Biochemist: The target is the molybdopterin synthase catalytic subunit from Gammaproteobacteria: MISIQQADFDVAAEYAALRDADPGAGAIATFSGLVRDSGDLSGVTGLFLEHYPGMTEQVIQGLIDEASSRWDVRRVRVIHRVGALALCDQIVFVGVSSAHRGDAFAACQFIMDALKTSAPFWKKEQTEEGEHWVEQKASDVERTDAWS

The starting binder is a nanobody, numbered sequentially along its chain: QVQLVESGGGLVQAGGSLRLSCAASGFTSGITIMAWFRRAPGKEREFVAAIAFVFDYTYYADSVKGRFTISRDHAKNTVSLQMNSLRPEDTAVYYCAARQVPPDEDDYFNDIDYWGQGTRVTVSA

Folding the sequences together gives this model.
């Protein structure tokens, strides 16, 4: 299940949809991404995310299909918010069920990391002065190479 | 710092073709997606096309699907936009953008986006 939406969502309901009526599932792994104050820009009040309907869902479905080809995946639920988001808001939920915890963790982490790098969400920080792009941090580059 | 330089803009008649190029230089490790945006006079910037370096996934705005093709040179940090069947409404300044993804797991949303200065495309009737 994939949903790209402006509205908030209920993590407990998403967890139940992964768990309920599946006696073959031995593990669930979940990730929740939140809007946080990075401290880099004065006056940051939130984020604005743009997306491209149809394309975004197809990309996410392709990532789910790839994860399912690599690991024993039973159910996947991906919700991603778009539009104006405030500090502390939920942005993204990724939940994966599997018979095995190793597969659940690996698939969940693969989908989450690939969403971040491959899905066409373009970020703008919302401030009192308007929109502007996030500035570079030199320390952020080294960890991405670990997955390549 | 990443620097982006666009080239290939110019004047072309409707129905014609142009090829834009964007070269990334500087500290380019961690670039995972490159894209083209455009801004027509009096309008806001709009998305045109992107290529994600993971699996070479390509994305296109509906207004350009079937006419534009984004590609990258795997030997260089260069992305191209082949624009075919150009129309007067494609007239805009075209900007290259690149996303550099932070490796720090604590900073999920500190993606850094870089923008070029733009290259002008004019499509005459």
């Amino acid at each position: 299940m994939i949903s790209i939406q402006q509205a908030d969502f209920d993590v407990a309901a998403e967890y139940a949809a992964l768990r309920d009526a599946d006696p073959g599932a031995g593990a669930i792994a979940t990730f929740s991404g939140l809007v946080r104050d990075s401290g880099d820009l004065s006056g940051v009040t939130g984020l604005f995310l743009e997306h491209y309907p149809g394309m975004t869902e197809q990309v996410i479905q392709g990532l789910i299909d790839e994860a399912s080809s690599r690991w024993d995946v039973r159910r996947v639920r991906v919700i991603h918010r778009v539009g104006a988001l405030a500090l502390c808001d939920q942005i993204v939920f990724v939940g994966v069920s599997s018979a095995h915890r190793g597969d659940a963790f690996a698939a969940c982490q693969f989908i989450m990391d690939a969403l971040k790098t491959s899905a066409p969400f373009w970020k703008k920080e919302q401030t009192e002065e308007g929109e502007h792009w996030v500035e570079q941090k030199a320390s952020d580059v080294e960890r991405t190479d670990a997955w390549s | 710092q990443v620097q982006l330089v666009e080239s290939g803009g110019g004047l072309v008649q409707a129905g014609g073709s142009l090829r834009l190029s964007c070269a990334a230089s500087g500290f380019t490790s961690g670039i995972t997606i490159m894209a083209w945006f455009r801004r027509a006079p009096g309008k806001e910037r709009e998305f045109v096309a992107a290529i994600a370096f993971v699996f070479d996934y390509t994305y296109y705005a509906d207004s350009v699907k079937g006419r534009f093709t984004i590609s990258r040179d795997h030997a260089k940090n260069t992305v191209s936009l082949q624009m075919n069947s150009l129309r007067p409404e494609d007239t805009a300044v075209y900007y290259c953008a690149a996303r550099q993804v932070p490796p720090d797991e604590d900073d999920y949303f500190n993606d850094i986006d870089y923008w070029g200065q733009g290259t002008r495309v004019t499509v005459s009737a």

Structural biologist: Every structure and effect here is predicted, and none rests on binding measurements.

Biochemist: In which direction do the binder's CDR3 mutations D104->Y and D106->Y push binding?

Structural biologist: Nowhere much, by prediction, so neither is kept. Position 104 still has no stable partner. D106 only grazed target R36, whereas Y106 lies against target F31, V92 and K116 and hydrogen-bonds to H80. Binder Y108 loses target V92, so the tyrosines may compete for one patch.

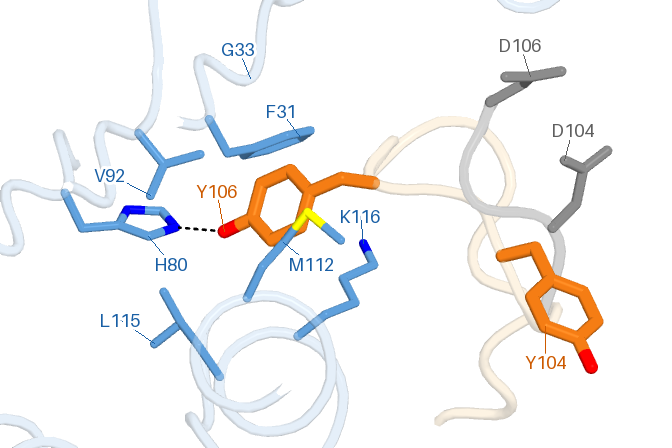
D104->Y and D106->Y near target F31, H80 and V92, with old side chains gray (overlaid on the new pose), new ones orange and target residues blue. In every panel, a dashed line is a polar contact in that particular model; some don't hold up in repeat predictions, and the text doesn't count them.

Biochemist: Will the target be bound less tightly after I112->S in CDR3?

Structural biologist: No, about equally tightly in the model, and isoleucine stays. The small, polar serine gives up packing against target Q136, a contact that appears dispensable.

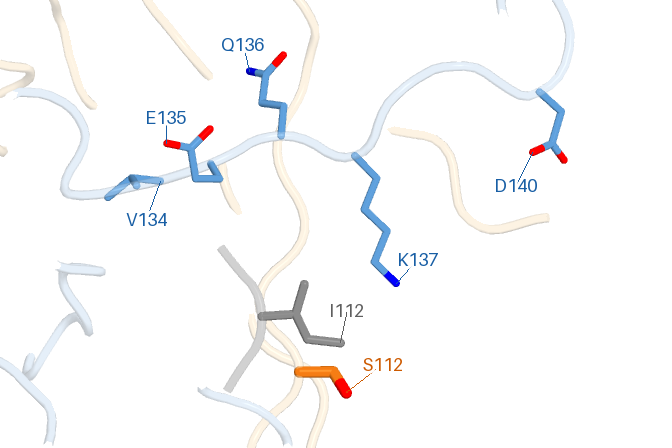
I112->S near target Q136.

Biochemist: Does Q100->E in CDR3 disrupt association with the target?

Structural biologist: No, predicted association is essentially unaffected, and glutamine stays. Neither side chain engages the target steadily, leaving the added charge without a partner there.

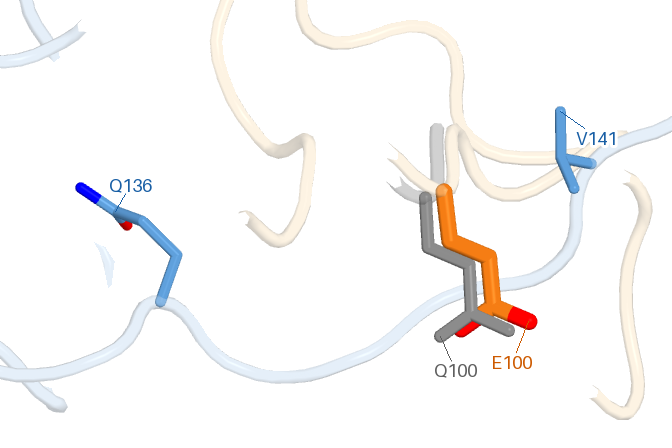
Q100->E with target Q136 and V141.

Biochemist: Would you estimate that F109->W with N110->D, in CDR3, improves, impairs or maintains binding?

Structural biologist: It is predicted to maintain binding, and neither is adopted. Phenylalanine touched target K123; the larger tryptophan also reaches L47, L49, I91 and F121. Binder D110 adds a salt bridge to target K116. The contacts don't explain why no benefit follows.

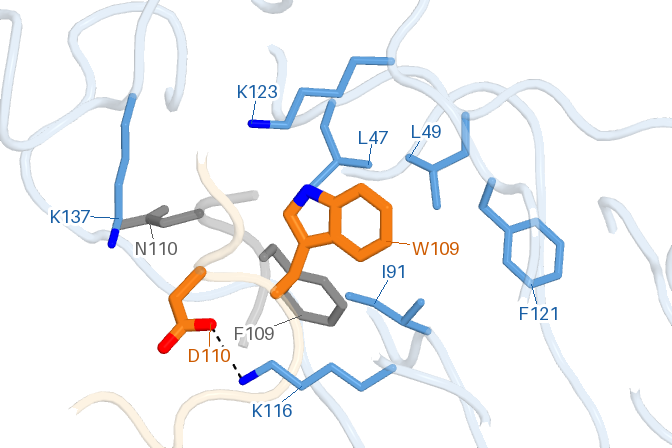
F109->W and N110->D with target L47, L49, K116 and F121.

Biochemist: Which way does F109->L push binding?

Structural biologist: Predicted binding stays put, so the starting sequence remains the working design. Leucine meets target L47 and I91, and its backbone hydrogen-bonds to K123. Binder Y57 loses target V59 as the pose moves, possibly offsetting those gains.

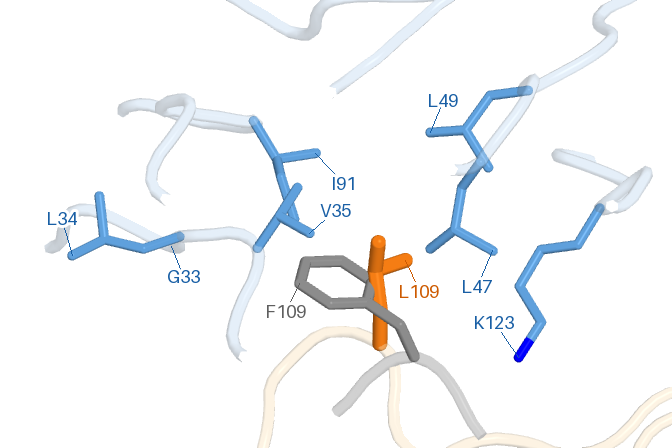
F109->L with target L47, I91 and K123.

Biochemist: Is the target held less tightly after F55->R in CDR2 and D113->E in CDR3?

Structural biologist: No, more tightly by prediction, and this variant becomes the working design. Arginine replaces packing against target E66 and F110 with a salt bridge to E66, although target R70 puts a like charge nearby. The longer E113 keeps target W122 and hydrogen-bonds to the K123 backbone. In the adjusted pose, binder R39 also pairs with target E125. Either mutation could be responsible.

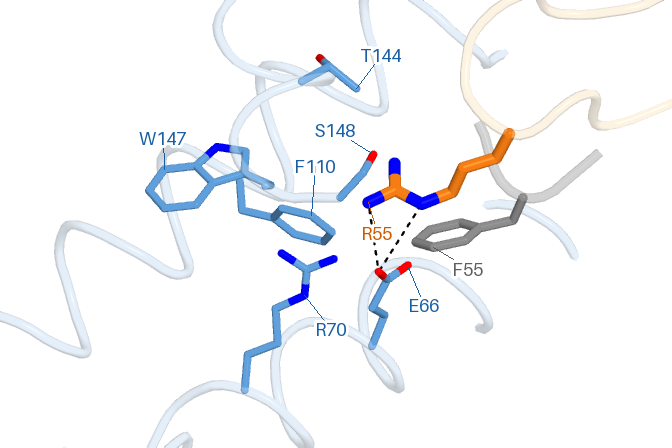
F55->R with target E66, R70 and F110.

Biochemist: Do I33->Y in CDR1 and V54->A in CDR2 disrupt association?

Structural biologist: Yes, modelled association weakens, and both are dropped. Tyrosine adds target A119 and P120 to isoleucine's contacts, while position 54 remains marginal. However, binder R99 loses hydrogen bonds to the target backbone at K116 and A119. The bulky ring may push the binder out of register.

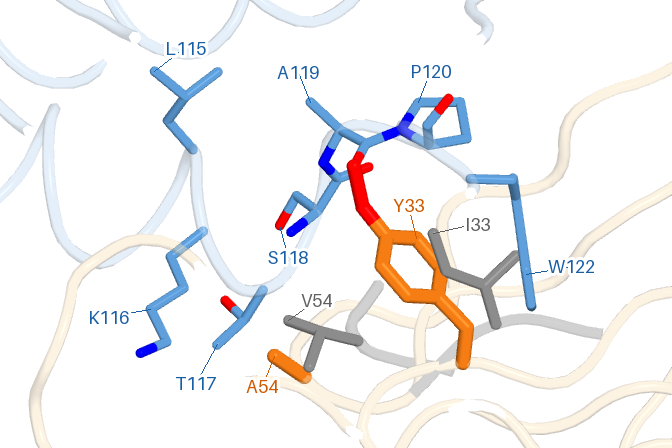
I33->Y and V54->A with target T117, S118, P120 and W122.

Biochemist: What is your estimate for R55->F and Y57->F in CDR2, plus Y108->F and D111->S in CDR3?

Structural biologist: They are expected to impair binding and are set aside. Positions 55 and 111 lose their salt bridges to target E66 and K116. Binder F57 still touches target L63, but F108, lacking the hydroxyl, loses the hydrogen bond to target H80. These polar losses plausibly share the blame.

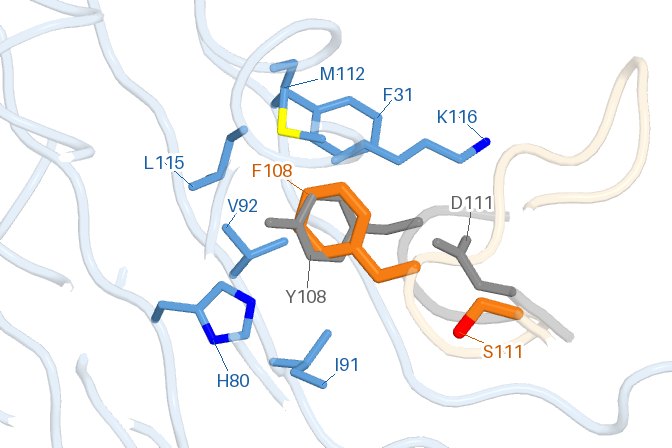
Y108->F and D111->S with target H80, V92 and K116.

Biochemist: Where do V54->N, Y57->K, D106->E and I112->N push binding?

Structural biologist: Downward in the prediction, so none is kept. N54 gains a hydrogen bond to target T117, but K57 loses tyrosine's packing against target L63. E106 merely brushes target K116, and position 112 stays unengaged. Binder A52 and Y59 also lose contacts with target S118, suggesting that CDR2 sits less well.

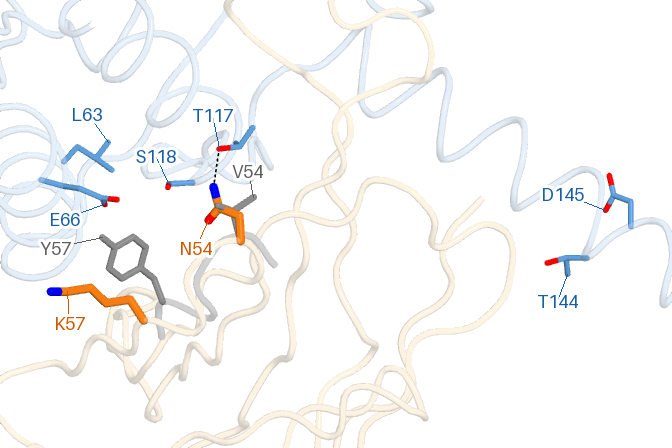
V54->N and Y57->K with target L63, T117 and S118.

Biochemist: Will F109->W alone loosen the hold on the target?

Structural biologist: No, the computed hold is about equal, and phenylalanine stays. In this working design it already reaches target L47, L49 and F121. Tryptophan keeps those and loses target K123, so its extra size seems to add little.

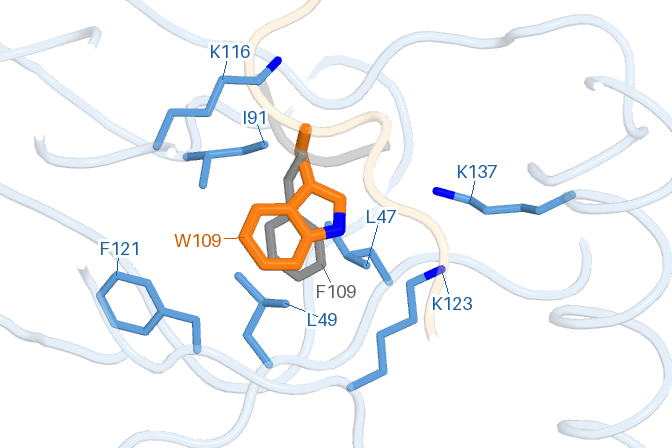
F109->W with target L47, L49, F121 and K123.

Biochemist: Is association disrupted by I33->R, Y57->H, V101->I and Y108->L, spanning all three CDRs?

Structural biologist: Yes, severely by prediction, and the variant is discarded. Its placement is too uncertain to assign new contacts. Binder I33 lay against target W122, Y57 against L63, V101 against K116, and Y108 against the patch around F31 and V92. Adding charge at 33 or removing the ring at 108 could be costly, but that is conjecture.

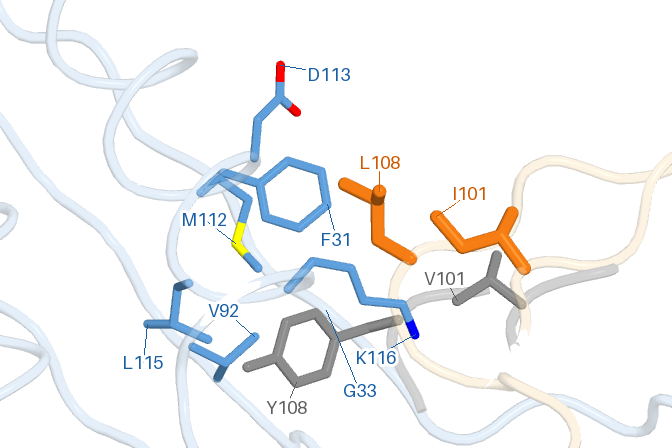
Y108->L and V101->I with target F31, V92 and K116.

Biochemist: Should I33->Y with R55->S improve, impair or maintain binding?

Structural biologist: It likely impairs binding, according to the model, and neither is retained. No reliable pose emerges. Serine cannot replace arginine's salt bridge to target E66, and tyrosine may crowd isoleucine's place beside target T117, S118 and W122.

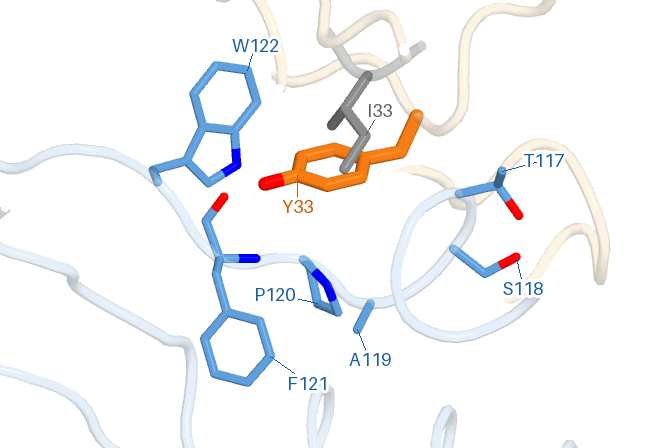
I33->Y with target T117, S118 and W122.

Biochemist: In which direction does V101->E in CDR3 move binding?

Structural biologist: Predicted binding hardly moves, so valine stays. Packing against target K116 becomes a salt bridge with it. The attraction may only repay the cost of stripping water from the charges.

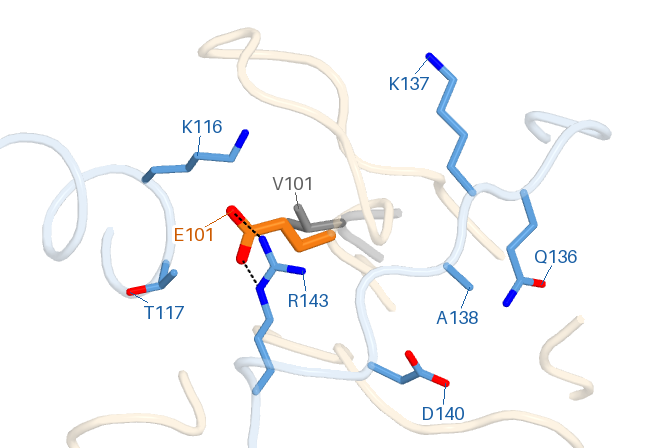
V101->E with target K116 and T117.

Biochemist: Will the target be bound less tightly after A35->M in CDR1?

Structural biologist: No, far more tightly in the prediction, and methionine joins the working design. Both residues touch target W122, but the longer, flexible side chain probably fills the space beside that ring better. As the pose adjusts, binder F47 also reaches W122, binder I33 moves from target T117 and S118 to P120, and binder Y57 trades target L63 for a hydrogen bond to E66.

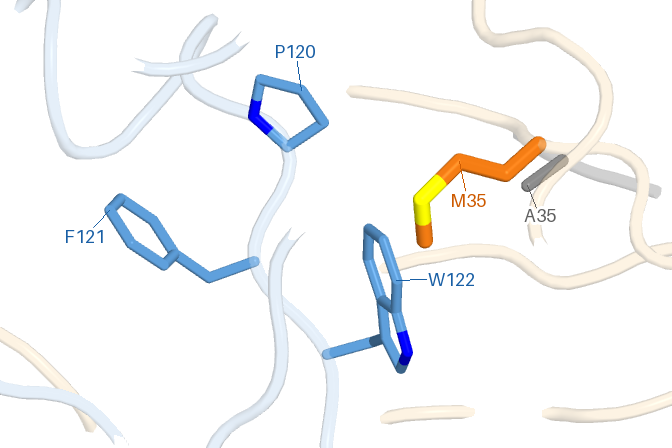
A35->M with target P120, F121 and W122.

Biochemist: Does T32->V in CDR1, with V101->L, D107->A and F109->W in CDR3, disrupt association?

Structural biologist: No, predicted association is promoted, and all four enter the working design. V32 and L101 keep their respective target partners, T117 and K116. A107 still touches target R36 but loses that salt bridge and a backbone hydrogen bond to K116. W109 keeps target L47 and L49 and exchanges I91 for F121. Burying more nonpolar surface may outweigh the polar losses, though no single mutation can be credited.

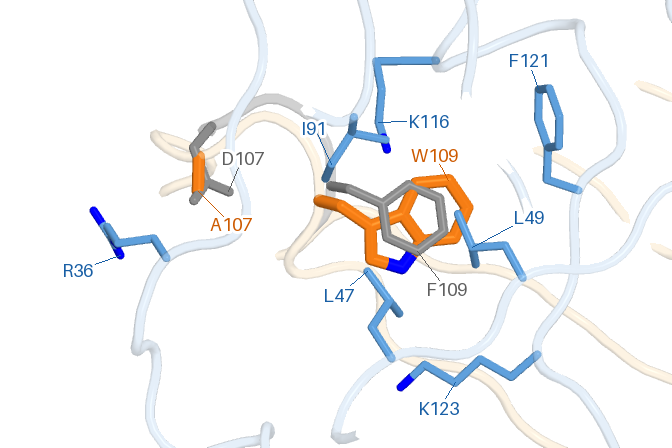
F109->W and D107->A with target R36, L47, L49 and F121.

Biochemist: How do you estimate W109->L affects binding?

Structural biologist: It is predicted to impair binding greatly, so tryptophan stays. Leucine touches target L49 and I91 but loses L47 and F121, and binder D111 loses its salt bridge to target K116. Leucine was tolerated in the starting design, so the need for a ring seems to depend on the surrounding interface.

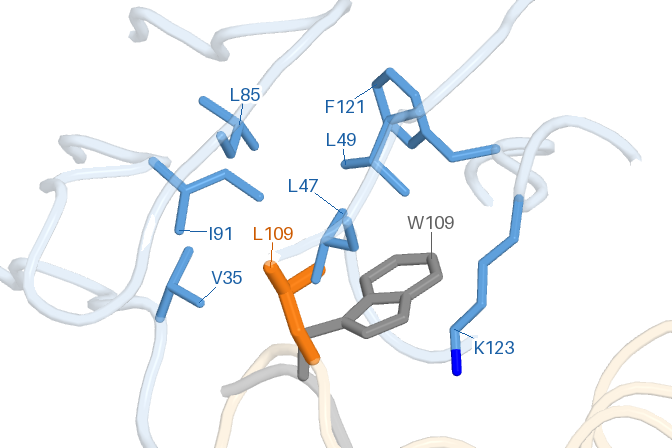
W109->L with target L47, L49, I91 and F121.

Biochemist: Which way do V32->T and Y108->R push binding?

Structural biologist: Sharply downward in the model, and both are rejected. T32 keeps target T117 and adds a hydrogen bond to its backbone. R108 turns toward target S38, abandoning tyrosine's contacts with F31, G33, H80, I91, V92 and K116. Binder Y59 also loses target S118 and P120. Since earlier working designs carried threonine, the likelier cause is arginine's poor match to that largely nonpolar patch.

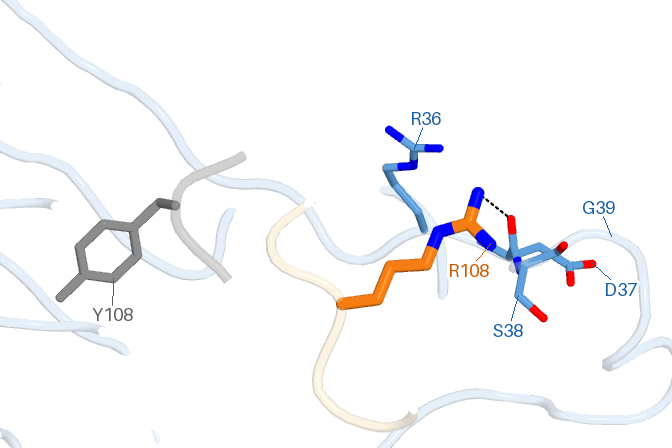
Y108->R near target R36, D37 and S38, with the old binder overlaid on the new pose.

Biochemist: Which design is best overall?

Structural biologist: The one carrying T32->V, A35->M, F55->R, V101->L, D107->A, F109->W and D113->E. It has a confidently modelled interface and is predicted to bind far better than the start: QVQLVESGGGLVQAGGSLRLSCAASGFTSGIVIMMWFRRAPGKEREFVAAIAFVRDYTYYADSVKGRFTISRDHAKNTVSLQMNSLRPEDTAVYYCAARQLPPDEDAYWNDIEYWGQGTRVTVSA

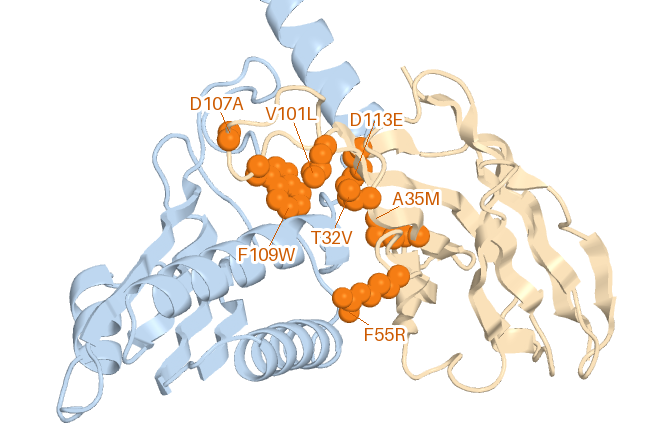
The final complex, with the target pale blue, the binder pale orange and side chains that differ from the start as orange spheres.

Biochemist: What does this target want from a binder?

Structural biologist: The predictions favor nonpolar packing around target W122, with methionine at binder position 35 as the clearest single gain. They also favor tyrosine at 108, its ring against target F31 and V92 and its hydroxyl at H80, and an aromatic residue at 109 against target L47, L49 and F121.

Around those patches, the favored design pairs binder R55 with target E66, D111 with target K116, and E113 with the target K123 backbone, while binder Y59 and R99 hydrogen-bond to the target backbone between K116 and F121. Their individual contributions are not isolated.

The predictions discourage replacing binder Y108 or putting tyrosine or arginine at 33, although those changes always come with others, and they disfavor leucine at 109 in the final interface. Added tyrosines at 104 and 106, or glutamate at 100 or 101, bring no predicted gain, even where new contacts form.